Student: The target is a polymerase nucleotidyl transferase domain-containing protein from unclassified Candidatus Sumerlaeota.

Target sequence: MTVRNRNIDISDEKIEAFCRKWKIRELSLFGSVLREDFGPESDVDFLVVFAPEANWSLLDVIGAEQELSALLGRPVDLVEKQVVKNSANWIRRRHILNTARTVYDG

Starting minibinder: SKLKKLVDKIIELIENLFEYFKKRNREIAEVLKELAKKLRKVAENEGEDPIDVFEEIKKSANVKDKRARRKAIKILDRFELDFIKLLKKLKQ

Backbone model:
């Protein structure tokens, strides 16, 4: 089984293994990867929820981001859902939260 | 002061990330350097709320590369959130 999106293709097994390693409860696609204006220079945007016990630092999250980028063969932007929820930019916050498409739910 | 100790803790985390980026992305490293500098100044002078520094840096950051700018904003938002969480614990 693969995570199928017109713009990316990666096996569910690889996504699940990555999420289990990094204690991810939820991983979702958002942004241009879900649209037709997604191009070769675009990052693949993921919204992530880590398990509460993970307690990852920013360096840890950057490490996870780099690992996922290697799995996809392209740049990845891994954004924590809690950071989006606390954003003052209500238009961006609402758009991301309403359009995100979940690809892993642990 | 308790506030100064909390600000010092956040600065330490910022400096760790600066060391990571200084050879990997100069523009992001410069944002982190300015953040640490302004937070130190606010901690030494009691005229400004440390929280305001994060928004000031986001507005004034001179990052030309679009991808680097997005990453810098994400990093600033995370530090701001971490600082707010520590402030809540301090008030308990």

Tutor: Every structure and every effect on binding we discuss is predicted by computation, not measured.

Student: The first variant is Leu17Phe. In the binder's first helix, Leu17 rests against the target's Leu58 and Leu59. How does it fare?

Tutor: It ranks far lower than the starting design, which remains our reference, the best design so far. No reliable bound arrangement emerges. Phenylalanine is also hydrophobic, so the likely trouble is fitting a larger, rigid ring into leucine's space.

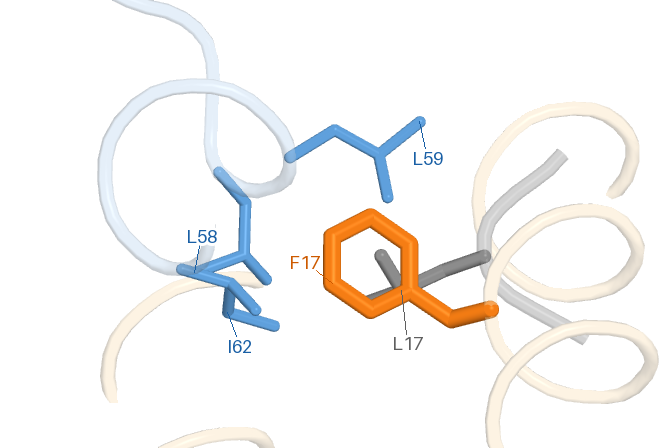
Leu17Phe, with the old side chain in gray, the new one in orange, and target Leu58, Leu59 and Ile62 in blue. These views use one predicted model apiece and draw its polar contacts as dashes; the description keeps to bonds found in a majority of the models.

Student: What about Leu81Ala? In the binder's fourth helix, Leu81 lies against target Gln82, Val83 and Asn86.

Tutor: This also ranks far lower, and the binder cannot be placed with confidence. Alanine's methyl group is probably too short to cover that patch.

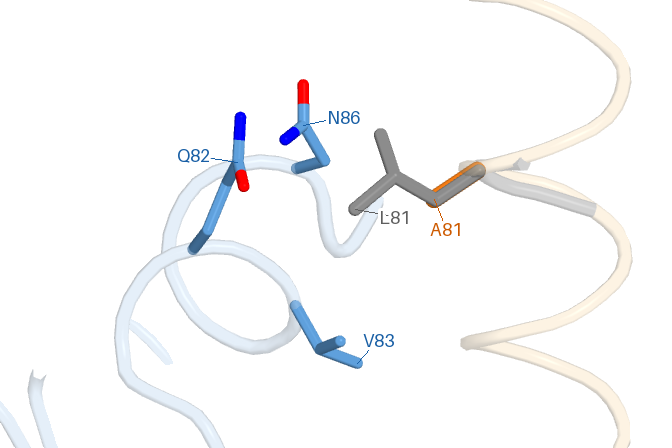
Leu81Ala, overlaid on the earlier design's pose, beside target Gln82, Val83 and Asn86.

Student: A turn further along, binder Lys85 hydrogen-bonds to target Gln82. What does Lys85Met do?

Tutor: It ranks higher and becomes the reference. Met85 makes no lasting contact with the target, so the hydrogen bond appears dispensable. The contacts do not explain the gain.

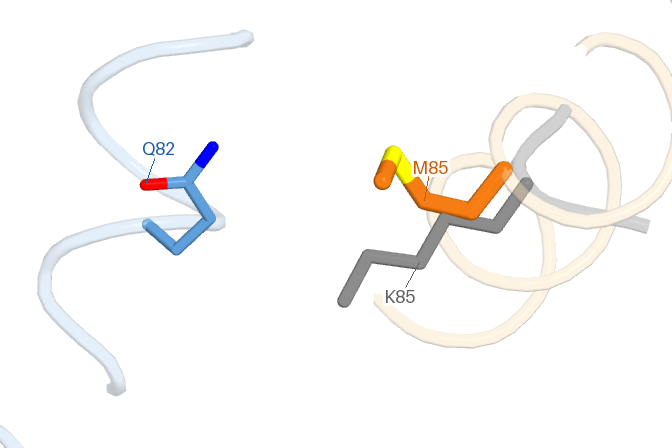
Lys85Met, shown with target Gln82.

Student: Arg70, also in the binder's fourth helix, forms salt bridges with target Asp43, Asp45 and Asp77. How does Arg70Lys compare?

Tutor: The variant ranks higher, so Lys70 joins Met85 in the reference. Lysine bridges the same aspartates and also lies against target Asp77. Its compact charged tip may fit this acidic cluster better than arginine's broad guanidinium group.

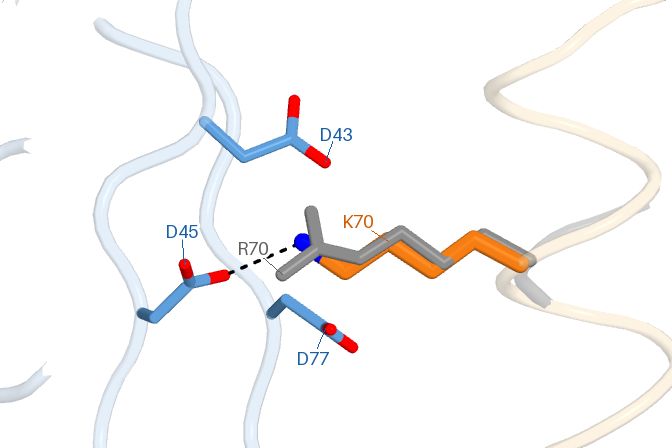
Arg70Lys beside target Asp43, Asp45 and Asp77.

Student: Back in the first helix, binder Phe21 contacts target Ile62. What happens with Phe21Lys?

Tutor: It ranks far lower, with no dependable model of the complex. Isoleucine offers a charge no partner, so lysine probably sacrifices hydrophobic packing while bringing a group that is costly to bury.

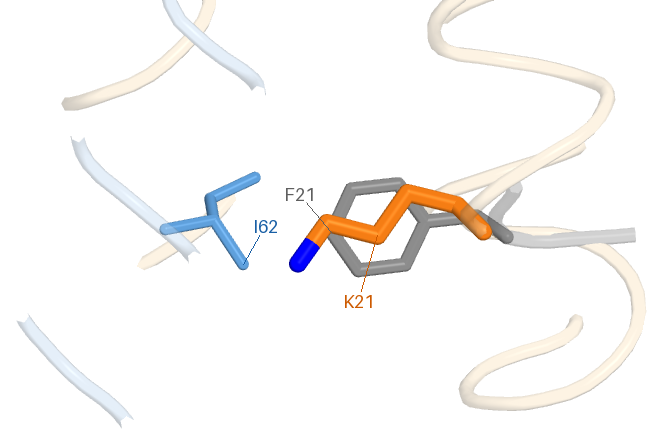
Phe21Lys, overlaid on the earlier design's pose, with target Ile62.

Student: And Arg67Phe? From the binder's fourth helix, Arg67 reaches the target's loops, hydrogen-bonding to the Glu41 backbone, forming a salt bridge with Asp43 and leaning on Pro75.

Tutor: That substitution ranks far lower. Phe67 only grazes target Glu41 and Asp43. A phenyl ring supplies neither a positive charge nor a hydrogen-bond donor, which probably makes it a poor match for this acidic loop.

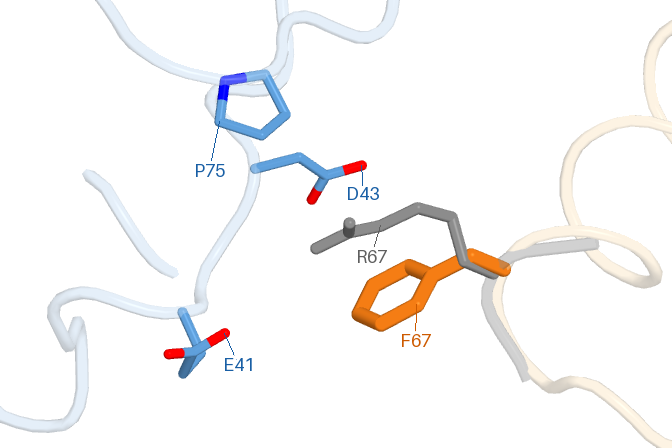
Arg67Phe with target Glu41, Asp43 and Pro75.

Student: Lys70Met changes the binder lysine that pairs with target Asp43, Asp45 and Asp77. Where does it rank?

Tutor: Far lower, so Lys70 stays. The salt bridges vanish, and Met70 merely brushes target Arg92. Methionine resembles lysine in shape but is neutral, which suggests that positive charge is what both lysine and arginine contribute here.

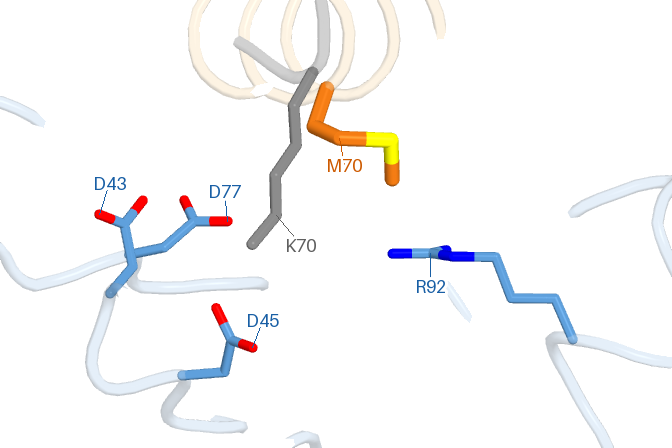
Lys70Met with target Asp43, Asp45, Asp77 and Arg92.

Student: What if binder Leu81, against target Gln82, Val83 and Asn86, becomes its isomer through Leu81Ile?

Tutor: The design ranks far lower, and its placement on the target becomes uncertain. With size unchanged, shape is the likely cause. Isoleucine branches next to the backbone, which suits a helix less well and changes where its bulk sits.

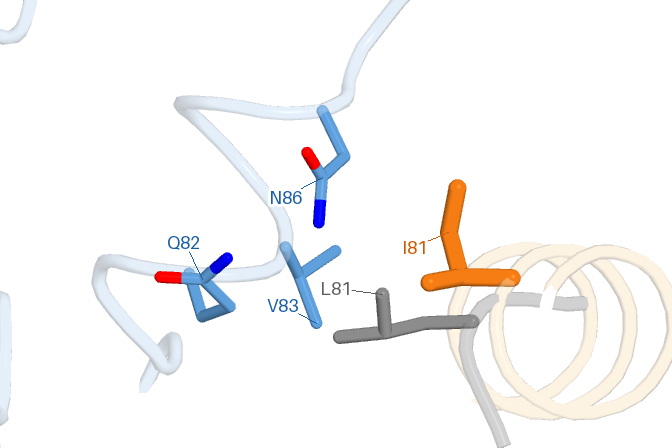
Leu81Ile beside target Gln82, Val83 and Asn86.

Student: The next variant combines Asp77Tyr with Leu81Ile. The binder's own Asp77, in the fourth helix, just skims target Val83, while Leu81 covers the same patch as before. What is the result?

Tutor: The pair ranks far lower than the reference, again without a trustworthy bound structure. Tyrosine does not rescue Leu81Ile, and since that substitution is so damaging alone, we learn little about Tyr77 itself.

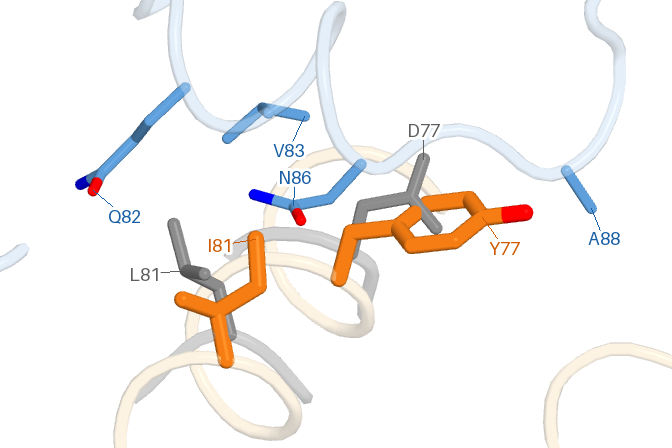
Leu81Ile and Asp77Tyr with target Gln82, Val83, Asn86 and Ala88.

Student: How about Leu17Gly with Arg67Asn? Binder Leu17 touches target Leu58 and Leu59, and binder Arg67 engages target Glu41, Asp43 and Pro75.

Tutor: Together they rank lower, and neither is kept. Neither new residue holds a steady contact. Elsewhere, binder Lys71 loses its salt bridge to target Glu65, while binder Lys74 and Arg78 lose their packing against target Val79 and Val83, respectively. Glycine may loosen the helix as well as remove packing, and neutral asparagine is probably too short to reach the loop, but their effects cannot be separated.

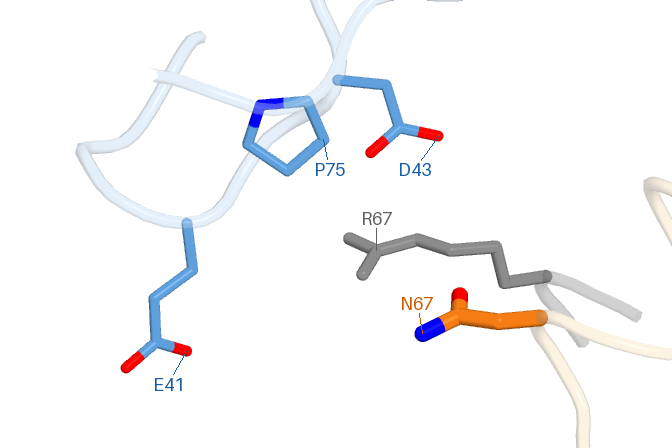
Arg67Asn with target Glu41, Asp43 and Pro75.

Student: Then there is Leu17Val with Lys74Leu. Binder Leu17 still meets target Leu58 and Leu59. Lys74, in the binder's fourth helix, forms salt bridges with target Glu65 and Asp77, lies against Asp77 and Val79, and hydrogen-bonds to the Leu78 backbone. How does this pair do?

Tutor: It ranks far higher, and both substitutions enter the reference. Val17 keeps contact with target Leu58, and Leu74 rests on target Asp77 and Val79 without lysine's polar bonds. Binder Lys71 gains a salt bridge to target Asp77, while binder Tyr20 loses its hydrogen bond to target Gln66.

Plausibly, leucine covers that target strand without burying a charge, while Lys71 takes over the pairing with the aspartate. Neither substitution appears alone, though, so the credit belongs to the pair.

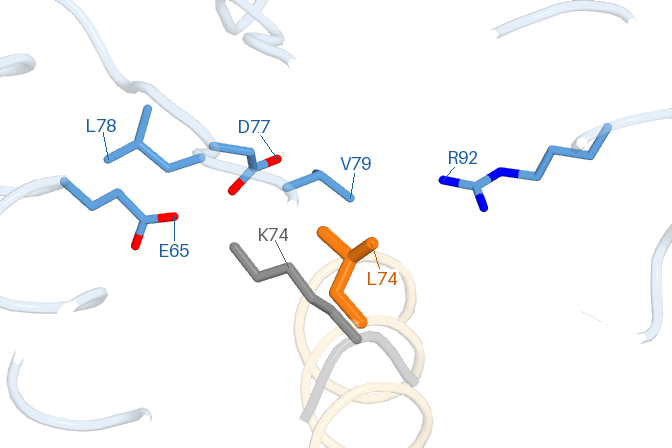
Lys74Leu with target Glu65, Asp77, Leu78, Val79 and Arg92.

Student: In this reference, binder Leu81 still sits on target Gln82, Val83 and Asn86. What does Leu81Tyr give?

Tutor: It ranks about the same, so leucine stays. Tyr81 covers the same residues, though binder Arg78 loses contact with target Val83. The site seems to have room for a ring, and tyrosine, like leucine, has reach without branching next to the backbone.

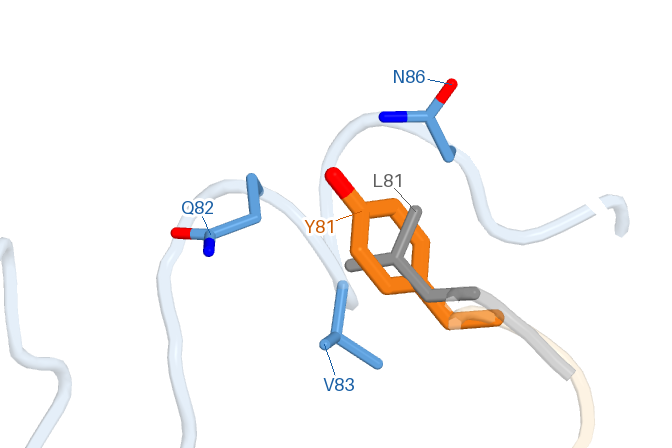
Leu81Tyr beside target Gln82, Val83 and Asn86.

Student: Tyr20, in the binder's first helix, now lies against target Leu59 and Ile62. What comes of Tyr20Thr?

Tutor: A lower rank. Thr20 makes only glancing contact with target Leu59, Ile62 and Gln66. The short side chain probably cannot cover this face of the target helix as the ring does.

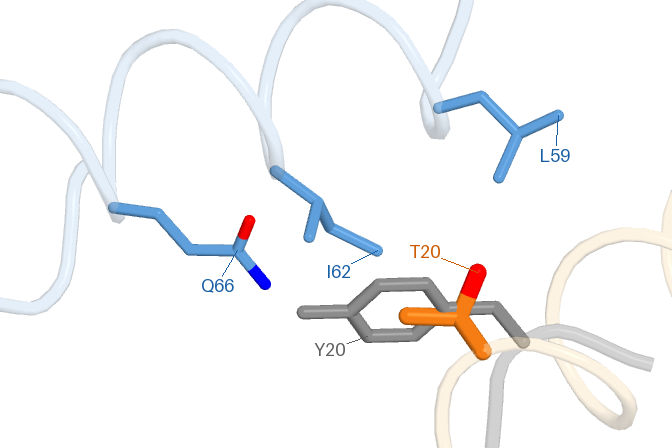
Tyr20Thr with target Leu59, Ile62 and Gln66.

Student: And Leu81Trp, again replacing the binder leucine on target Gln82, Val83 and Asn86?

Tutor: That is roughly level with the reference and is not carried forward. Trp81 keeps those contacts, and binder Arg78 again loses its packing on target Val83. Extra bulk appears to be tolerated without adding anything overall.

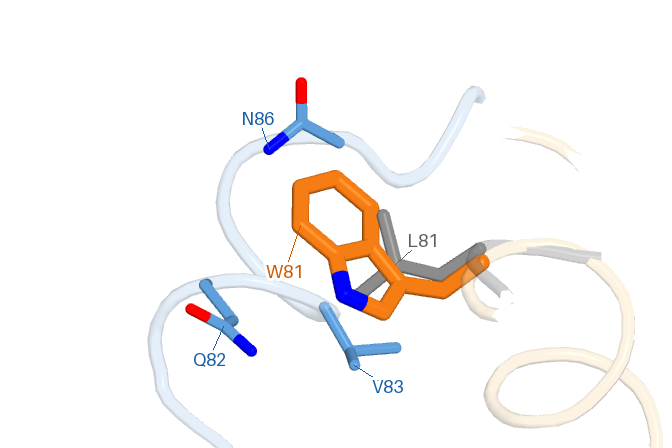
Leu81Trp beside target Gln82, Val83 and Asn86.

Student: Ile75, in the binder's fourth helix, contacts target Leu58. How does Ile75Ala rank?

Tutor: About the same, and the reference keeps isoleucine. Ala75 scarcely reaches target Leu58. Binder Val17, Arg78 and Phe79 also surround that leucine, which may make this contact expendable.

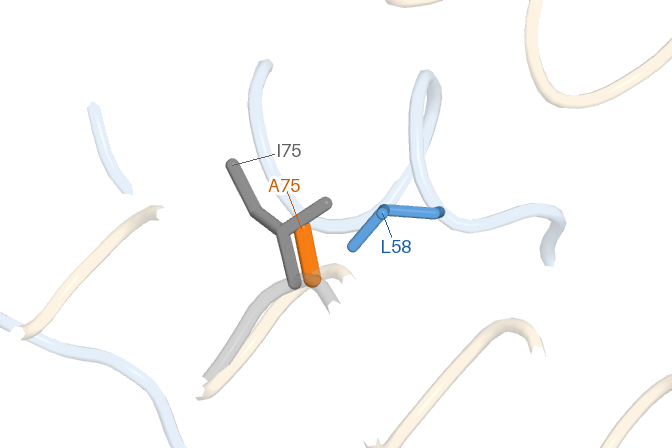
Ile75Ala with target Leu58.

Student: Binder Phe79 meets target Leu58 from the next helical turn. What about Phe79Met?

Tutor: The ranking hardly moves, so Phe79 remains. Met79 still lies against target Leu58, although binder Ile75 loses its contact there. A flexible hydrophobic chain apparently serves about as well as the ring.

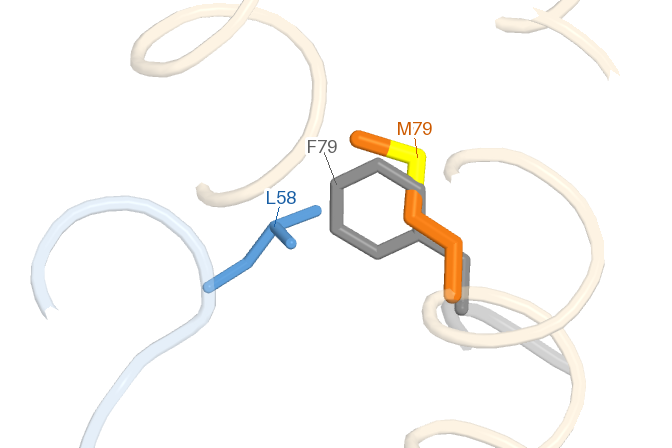
Phe79Met with target Leu58.

Student: What happens with Tyr20Phe and Asp77Glu together? Binder Tyr20 rests on target Leu59 and Ile62, and binder Asp77 lightly brushes target Val83.

Tutor: They rank on a par with the reference, which stays unchanged. Phe20 contacts target Leu59, Ile62 and Gln66, while Glu77 only skims target Val83 and Ser87. Alongside Tyr20Thr, this suggests that the ring matters more than the hydroxyl, though the paired substitutions could mask each other.

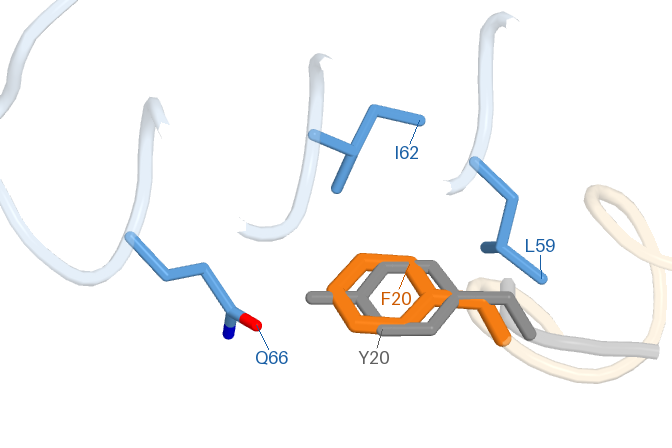
Tyr20Phe with target Leu59, Ile62 and Gln66.

Student: Which design is best overall?

Tutor: The one carrying Leu17Val, Arg70Lys, Lys74Leu and Lys85Met. It ranks far higher than the start, and its interface is predicted with confidence.

Final sequence: SKLKKLVDKIIELIENVFEYFKKRNREIAEVLKELAKKLRKVAENEGEDPIDVFEEIKKSANVKDKRARKKAILILDRFELDFIMLLKKLKQ

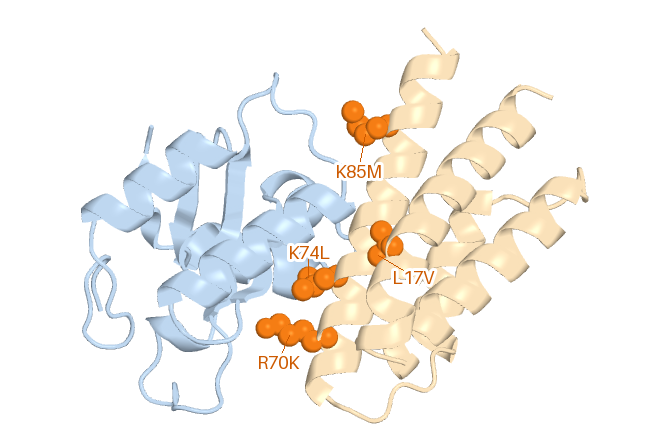
The final complex, with the target in pale blue, the binder in pale orange, and side chains that differ from the start as orange spheres.

Student: So what does this target want from a binder?

Tutor: The predictions favor positive charge facing its acidic residues. Binder Lys70 pairs with target Asp43, Asp45 and Asp77, where lysine outranks arginine, and binder Lys71 pairs with target Glu65 and Asp77. Binder Arg67 reaches the target's Glu41 backbone and Pro75. Binder Arg78 bridges to target Glu80 and hydrogen-bonds to the Trp56 backbone, although no variant tests it or Lys71.

They also favor hydrophobic cover for target Leu58, Leu59 and Ile62. The binder supplies it through Val17, an aromatic ring at 20, Phe21, and phenylalanine or methionine at 79, while position 75 tolerates alanine. Binder Leu74, over target Asp77 and Val79, is favored in combination with Val17. Against target Gln82, Val83 and Asn86, binder position 81 accepts leucine, tyrosine or tryptophan.

In the binder, the predictions argue against phenylalanine at 17, threonine at 20, lysine at 21, alanine or isoleucine at 81, and trading the positive charge at 67 or 70 for a hydrophobic side chain.